The target is an HTH luxR-type domain-containing protein from Enterobacterales.

Target sequence: MQAFFSYDFTPYREVFPELPDAQLKTFVLYGQFYKVENIALKLDISVTTVYEHLNRVKEKHNITSLFELRLMFSSRTECHLLRKIDALLNI

Starting nanobody sequence: EVKLVESGGGLVQPGGSLRLSCAASGSTFILHVMGWYRQTPGKQRDLVADITTSGTIYYGDSVKGRFTISRDNTKNTVYLQMNSLKPEDTAVYYCYGIYDPDGFYWGQGTQVTVSS

Predicted structure:
Amino acid sequence: MQAFFSYDFTPYREVFPELPDAQLKTFVLYGQFYKVENIALKLDISVTTVYEHLNRVKEKHNITSLFELRLMFSSRTECHLLRKIDALLNI
Amino acid sequence: EVKLVESGGGLVQPGGSLRLSCAASGSTFILHVMGWYRQTPGKQRDLVADITTSGTIYYGDSVKGRFTISRDNTKNTVYLQMNSLKPEDTAVYYCYGIYDPDGFYWGQGTQVTVSS
Repeated sequence: MQAFFSYDFTPYREVFPELPDAQLKTFVLYGQFYKVENIALKLDISVTTVYEHLNRVKEKHNITSLFELRLMFSSRTECHLLRKIDALLNI
Repeated sequence: EVKLVESGGGLVQPGGSLRLSCAASGSTFILHVMGWYRQTPGKQRDLVADITTSGTIYYGDSVKGRFTISRDNTKNTVYLQMNSLKPEDTAVYYCYGIYDPDGFYWGQGTQVTVSS
């Protein structure tokens, strides 16, 4: 039984509305520093497919390296959180 | 500069076997993933099998149980043992390798033909 198939990725859809479902799930786990073999196991796909999804995310955002994908994940999730905090505090 | 070289393709009768090999040369690093795609004219490219340095393996549904992938990390070489071959296995087989974080590398392809 794969726990991540039942996991709610909904908050990340708001952060990355441009990503199709399969790419979003792979990218979110990659951004959380899961190893690609573990991502493949949890999503029941090949490691090749994990890399293919990450490369499509990279291409969509004009990023030149997989390291920059993690930087984008961190910066956009933090920015989204800060914007929600600002909205709640009416700033 | 990484270069992938395939060998072992050819013509074989249905029910026969072939063993494909693919060696990466010119690399100072071990490729994290090595594997095989195949291309049949008029069809979408098909992921046959892949294997990681730690031995995690994936097989496409159409080849599971008939094909066996293995690798020798010290030689940066991947092997595909193809048993119980069928005419629908006829394709150009492409070796590939993936290095984390940035490298997809492809061989030139080797023809496998299964016909009576």

All structures and binding effects here are computational predictions, not experimental measurements.

The first variant swaps H to F at position 32, D to G at position 100 and F to L at position 104, numbering sequentially along the chain. H32, in CDR1, contacts target E37 and hydrogen-bonds to target Y51. In CDR3, D100 grazes target Y51, and F104 rests against target Y51 and N55. Carrying these swaps, the modelled complex appears far less stable than that of the starting design, which remains the incumbent. No reliable binding geometry emerges, so the loss cannot be traced to one swap.

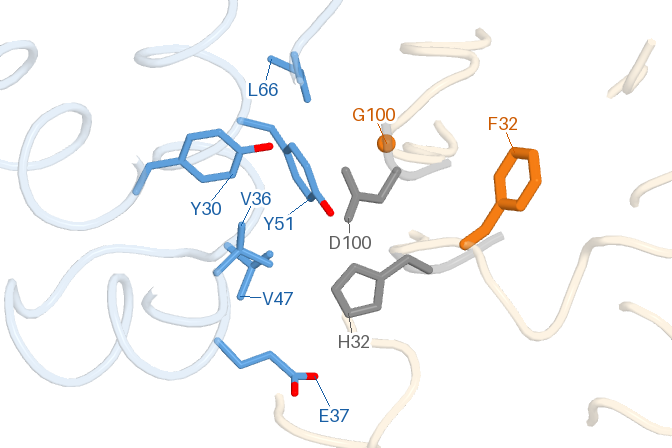
H to F at position 32 and D to G at position 100 near target E37 and Y51, with old side chains gray, new ones orange and target residues blue. In every panel, a dashed line is a polar contact in that particular model; the text goes by what most predictions agree on, which may be fewer bonds.

The next variant swaps D to M at position 50 and D to R at position 100. D50, in CDR2, hydrogen-bonds to both the backbone and side chain of target T48, while D100 only brushes target Y51. For this pair, the predicted binding verdict is strongly unfavorable. The binder's placement is uncertain. Methionine cannot reproduce the aspartate's hydrogen bonds, a plausible cause, though the arginine may contribute.

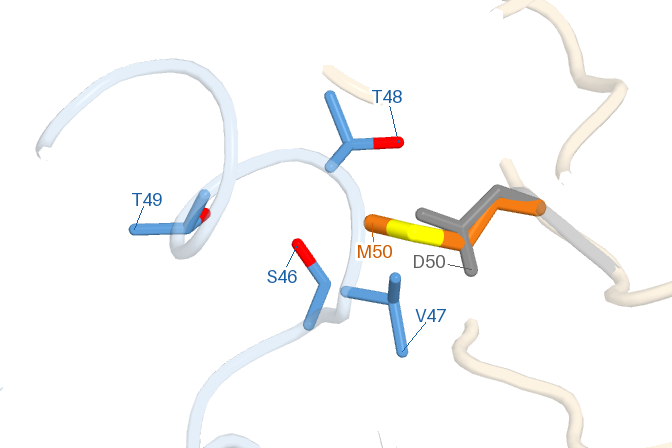
D to M at position 50, overlaid on the earlier pose beside target T48.

Two CDR3 swaps follow: P to G at position 101 and F to W at position 104. P101 lies against target L66, and F104 against target Y51 and N55. Applied to this nanobody, they yield a much tighter predicted binder, which becomes the incumbent. W104 spans target T48, Y51 and E52, while G101 only skims target Y51, N55 and L66. The larger indole probably covers this helix face better, and glycine may let the loop settle around it, but their contributions are not separated.

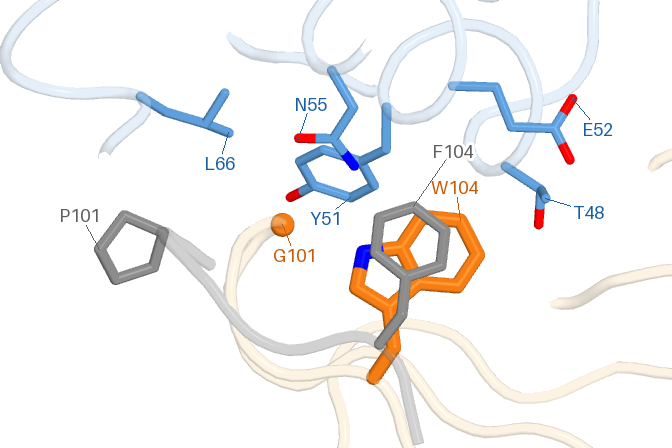
F to W at position 104 and P to G at position 101, with target T48, Y51, E52, N55 and L66.

A single swap, T to L at position 52, changes a CDR2 residue that touches target E37 and V47. With it in place, the incumbent is expected to be roughly matched as a binder, and the swap is not kept. L52 contacts only target V47, and binder H32 loses its packing against target Y51. Leucine seems to fit without adding useful contact.

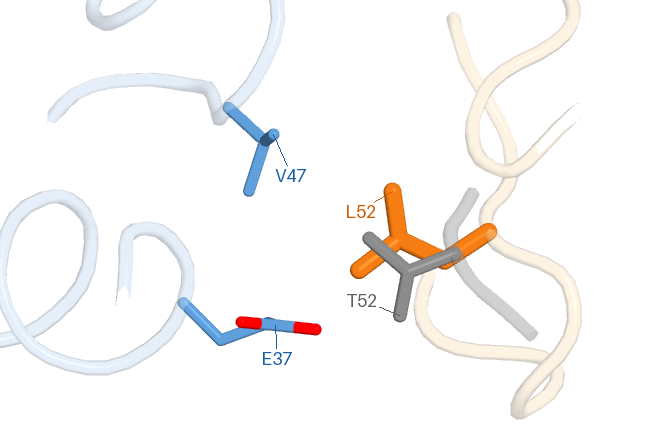
T to L at position 52, beside target E37 and V47.

Next come H to Y at position 32 and D to N at position 100. In the incumbent, H32 lies against target E37 and Y51 and hydrogen-bonds to both, while D100 grazes target Y51 and L66. After these swaps, the binder shows a predicted loss in affinity. N100 keeps the same marginal contacts, but Y32 finds no steady partner, and binder V33 loses target Y51. This points to position 32, where tyrosine may be too large for the histidine's bonding geometry.

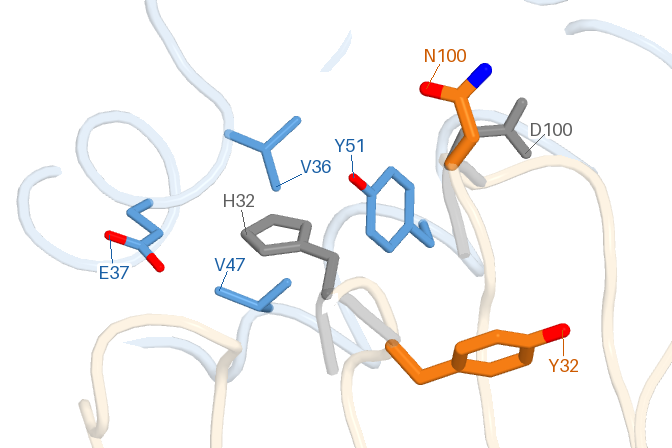
H to Y at position 32 and D to N at position 100, with target V36, E37, V47 and Y51.

Another variant swaps Y to I at position 58 and W to Y at position 104. Y58, in CDR2, covers target loop residues I45 and S46, and W104 covers target T48, Y51 and E52. The computed consequence for complex formation is a large loss. I58 reaches only target S46, and Y104 trades broad packing for a hydrogen bond to the backbone of target Y51. Binder Y37 loses target T48 and E52, and binder D50 loses its bond to the target backbone. Both smaller side chains may loosen the fit around target T48.

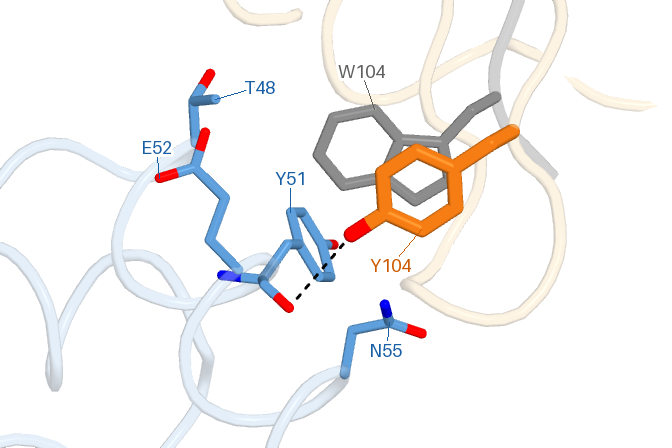
W to Y at position 104, with target T48, Y51, E52 and N55.

Three swaps come together: H to F at position 32, Y to E at position 58 and Y to T at position 96. H32 bonds to target E37 and Y51, Y58 covers target I45 and S46, and Y96 in CDR3 both presses against and hydrogen-bonds to target T48. Carrying all three, the modelled complex appears far less stable than the incumbent's. There is no trustworthy pose to inspect, but losing two rings and the histidine's polar atoms could weaken several patches at once.

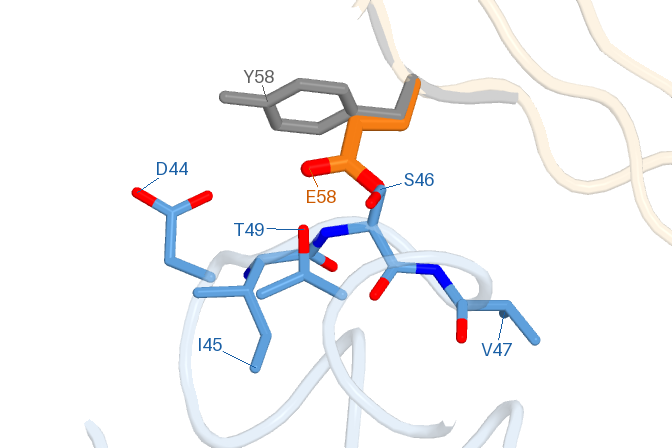
Y to E at position 58, overlaid on the earlier pose near target D44, I45 and S46.

The next variant swaps T to R at position 56, G to P at position 101 and W to F at position 104. T56, in CDR2, hardly reaches target E37. G101 skims target Y51, N55 and L66, and W104 spans target T48, Y51 and E52. Here the predicted binding verdict is unfavorable. R56 meets target E37 and P101 meets target Y51 and L66, but F104 misses target T48. Restoring the starting CDR3 probably costs more than any benefit from arginine.

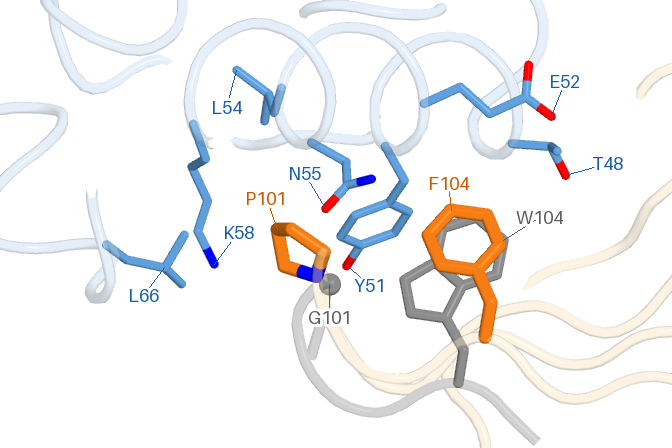
W to F at position 104 and G to P at position 101, with target T48, Y51, E52 and L66.

Then come D to N at position 50, Y to F at position 58 and D to M at position 100. D50 bonds twice to target T48, Y58 rests on target I45 and S46, and D100 brushes target Y51 and L66. Applied to the incumbent, these swaps yield a far looser predicted binder. No dependable pose is found. Asparagine replaces an accepting oxygen with a donor group, which could disrupt the bonds to target T48, but the other swaps remain suspects.

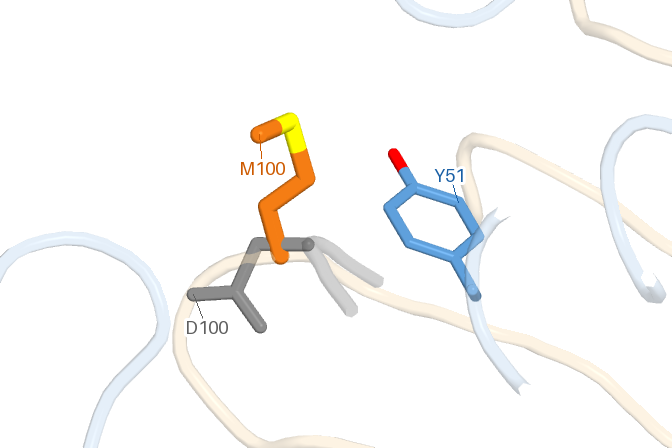
D to M at position 100, overlaid on the earlier pose beside target Y51.

The swap Y to R at position 96 replaces a tyrosine that leans on target T48 and hydrogen-bonds to it. If it goes ahead, the incumbent is expected to remain the better binder. R96 only grazes target T48 and E52. Binder Y37 and W104 stop packing against target T48, and binder D50 loses its bond to that residue's backbone. The ring seems to organize a cluster that flexible arginine cannot hold together, even with a target glutamate nearby.

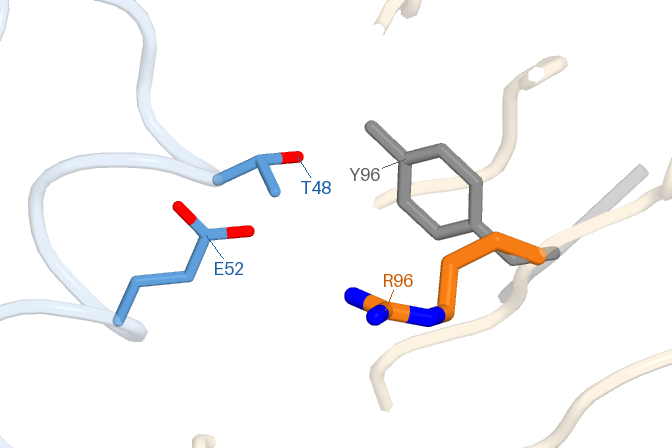
Y to R at position 96, beside target T48 and E52.

The following variant swaps Y to I at position 58 and D to Q at position 102. Y58 covers target I45 and S46. D102, in CDR3, forms a salt bridge with target K58, contacts target S65 and L66, and hydrogen-bonds to the latter's backbone. After both swaps, predicted affinity falls below the incumbent's. I58 loses target I45, and Q102 only brushes target T64, S65 and L66. Binder H32 and D100 gain contacts, but binder V33, Y37 and D50 lose some at target V47 and T48, suggesting a shifted fit.

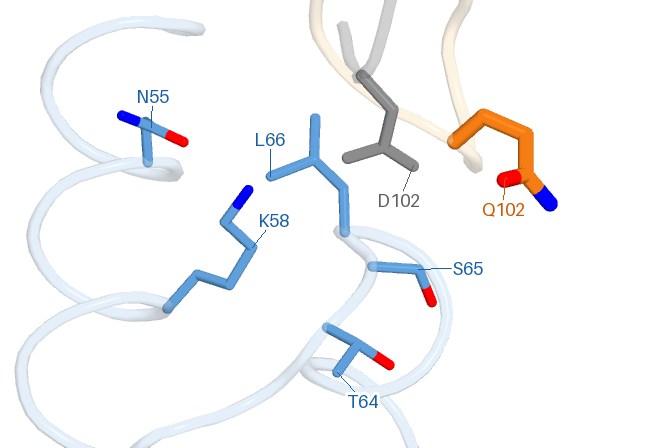
D to Q at position 102, with target K58, T64, S65 and L66.

D to Q at position 102 is then made alone, removing the charge that pairs with target K58. Its computed consequence for complex formation is little or no difference, and D102 stays. Q102 lacks the salt bridge but contacts target K58, S65 and L66 and keeps the backbone bond. The charge therefore seems dispensable, and the preceding loss probably reflects isoleucine at binder position 58, alone or in combination.

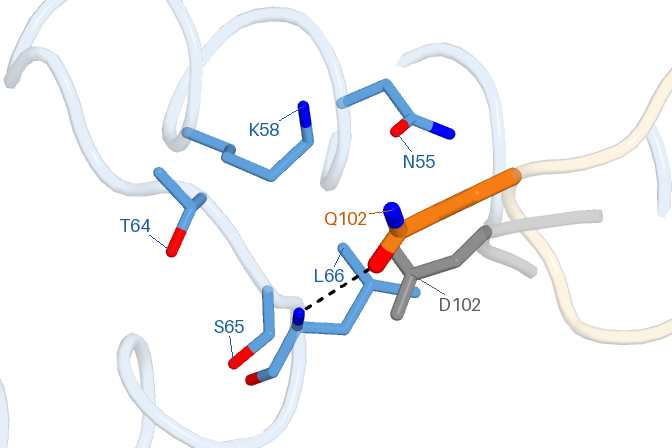
D to Q at position 102, with target N55, K58, S65 and L66.

The swap T to L at position 56 changes a residue in only faint contact with target E37. Carrying it, the modelled complex appears more stable, and this variant becomes the incumbent. L56 lies against target E37 and L41. The longer, nonpolar side chain probably extends the interface by covering the target leucine and the glutamate's hydrocarbon stem.

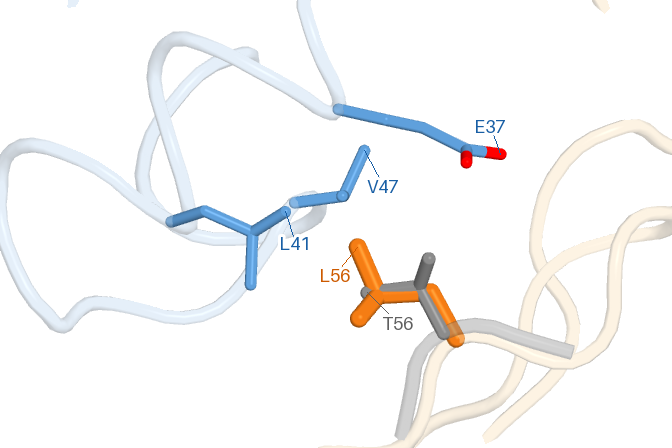
T to L at position 56, with target E37, L41 and V47.

Next are Y to W at position 58, over target I45 and S46, and D to S at position 102, which engages target K58 and the backbone of target L66. For these swaps, the predicted binding verdict is neutral, and neither is kept. W58 covers the same two residues, S102 hydrogen-bonds to target K58, and binder L47 gains contact with target T48. Another aromatic ring and another polar group apparently do much the same jobs.

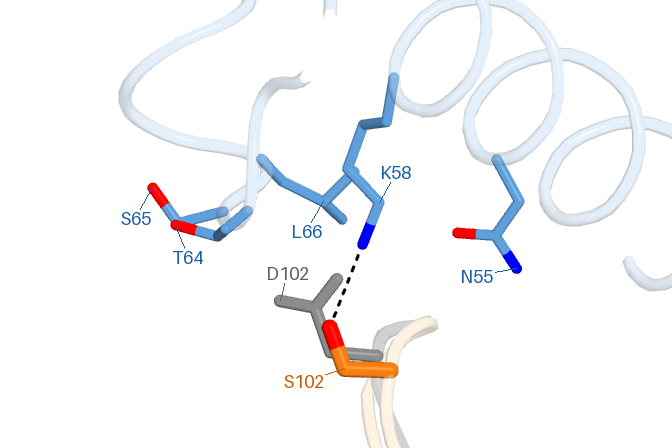
D to S at position 102, with target K58, S65 and L66.

Another variant swaps T to S at position 28, T to S at position 53 and G to R at position 103, one in each CDR. None of the old residues touches the target steadily. Together, the swaps yield a tighter predicted binder, and all three pass into the new incumbent. The new residues make no steady target contact either, so the contacts do not explain the gain, and no single swap earns the credit.

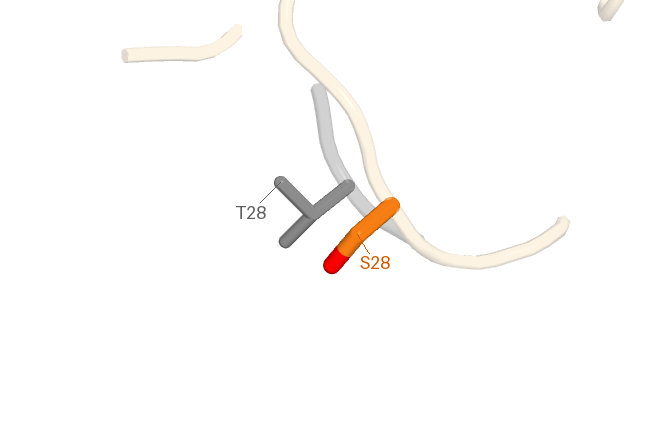
T to S at position 28, with no target residue close enough to be drawn.

The next swaps are V to L at position 33, Y to R at position 58 and D to Q at position 102. V33, in CDR1, sits against target V47 and Y51, Y58 covers target I45 and S46, and D102 engages target K58, S65 and L66. If these go ahead, the incumbent is expected to be by far the better binder. The variant cannot be placed reliably. Since Q102 is tolerated alone in an earlier incumbent, crowding at position 33 or losing the ring at position 58 is the likelier cause.

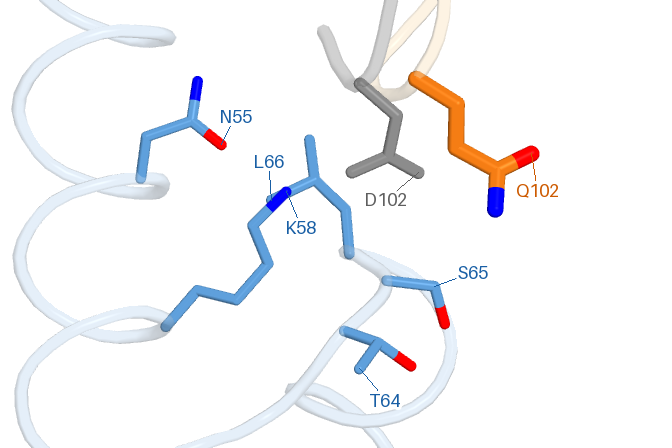
D to Q at position 102, overlaid on the earlier pose near target K58, S65 and L66.

A CDR3 variant swaps I to M at position 98 and G to A at position 101. I98 nestles against target T48 and Y51, and the G101 backbone hydrogen-bonds to target N55. After these swaps, the binder shows a large predicted loss in affinity. Both positions keep their contacts, and A101 adds target Y51 and L66. However, binder V33 loses target Y51, and binder D102 loses target S65 and its backbone bond to target L66. Either swap may displace the loop.

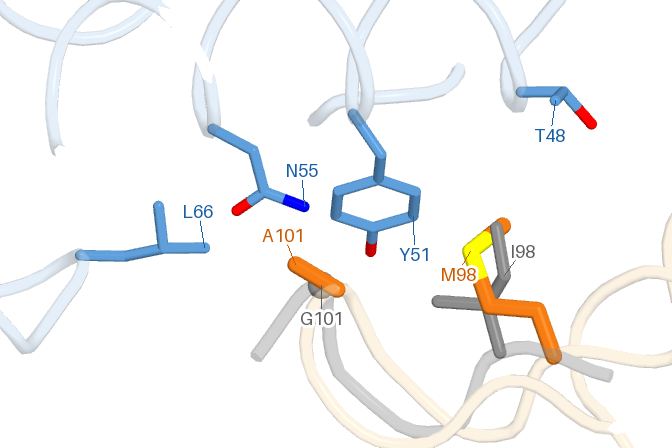
G to A at position 101 and I to M at position 98, with target T48, Y51, N55 and L66.

Two aspartates change next, D to T at position 50 and D to N at position 102. D50 holds target T48 through two hydrogen bonds, and D102 engages target K58, S65 and L66. On this pair, the computed binding verdict is strongly unfavorable. No credible pose emerges. Because position 102 accepts other neutral polar residues, suspicion falls on position 50, where threonine is a poor substitute for a carboxylate.

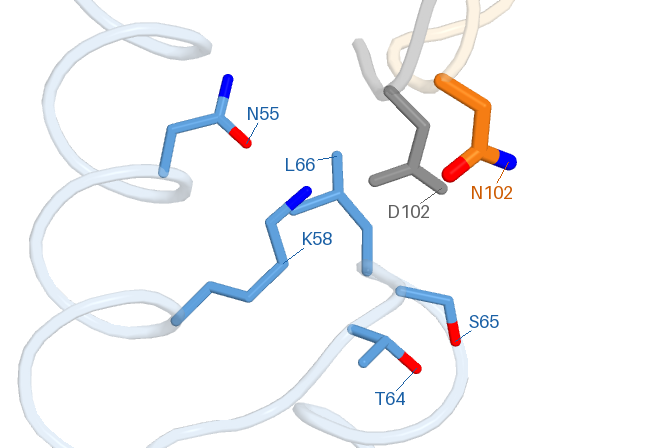
D to N at position 102, overlaid on the earlier pose near target K58, S65 and L66.

The swap I to H at position 98 replaces a branched, nonpolar side chain lying against target T48 and Y51. Carrying it, the modelled complex appears far less stable than the incumbent's. H98 still contacts target Y51 but trades packing against target T48 for a hydrogen bond. Binder V33 loses target Y51, binder D50 its bond to the target backbone, and binder D102 its contact with target S65. The new bond apparently cannot make up for a poorer fit.

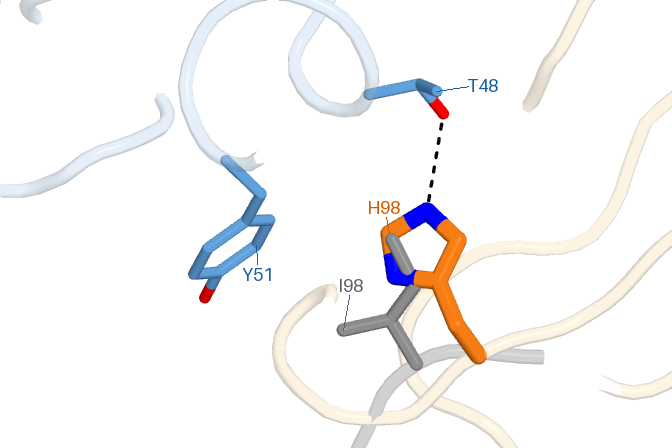
I to H at position 98, beside target T48 and Y51.

The best design overall carries T to S at positions 28 and 53, T to L at position 56, P to G at position 101, G to R at position 103 and F to W at position 104. It is predicted to bind far better than the starting nanobody, and its interface is modelled with confidence.

Final sequence: EVKLVESGGGLVQPGGSLRLSCAASGSSFILHVMGWYRQTPGKQRDLVADITSSGLIYYGDSVKGRFTISRDNTKNTVYLQMNSLKPEDTAVYYCYGIYDGDRWYWGQGTQVTVSS

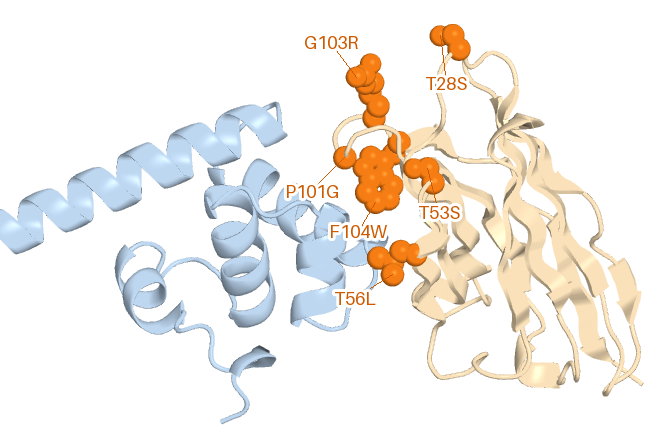
The whole final complex, with the target pale blue, the binder pale orange and side chains that differ from the start as orange spheres.

The predictions favor a binder that closely surrounds target T48 and Y51. On the binder, that means aspartate at 50 for two hydrogen bonds, tyrosine at 96, isoleucine at 98, and tryptophan at 104 paired with glycine at 101, supported by H32, V33 and framework Y37. At the edges, they favor leucine at 56 to reach target L41 and an aromatic ring at 58 over target I45 and S46. Binder position 102 accepts several polar side chains near target K58, with no evident need for a charge. Binder S28, S53 and R103 help as a group, for reasons unknown.

The predictions disfavor arginine at 96 and histidine at 98, each tested alone. Evidence from combined swaps also argues against replacing binder D50 or H32, removing the ring at 58, shrinking binder W104, or pairing methionine at 98 with alanine at 101. A new contact appears to be worth little if it disturbs those already gathered around target T48 and Y51.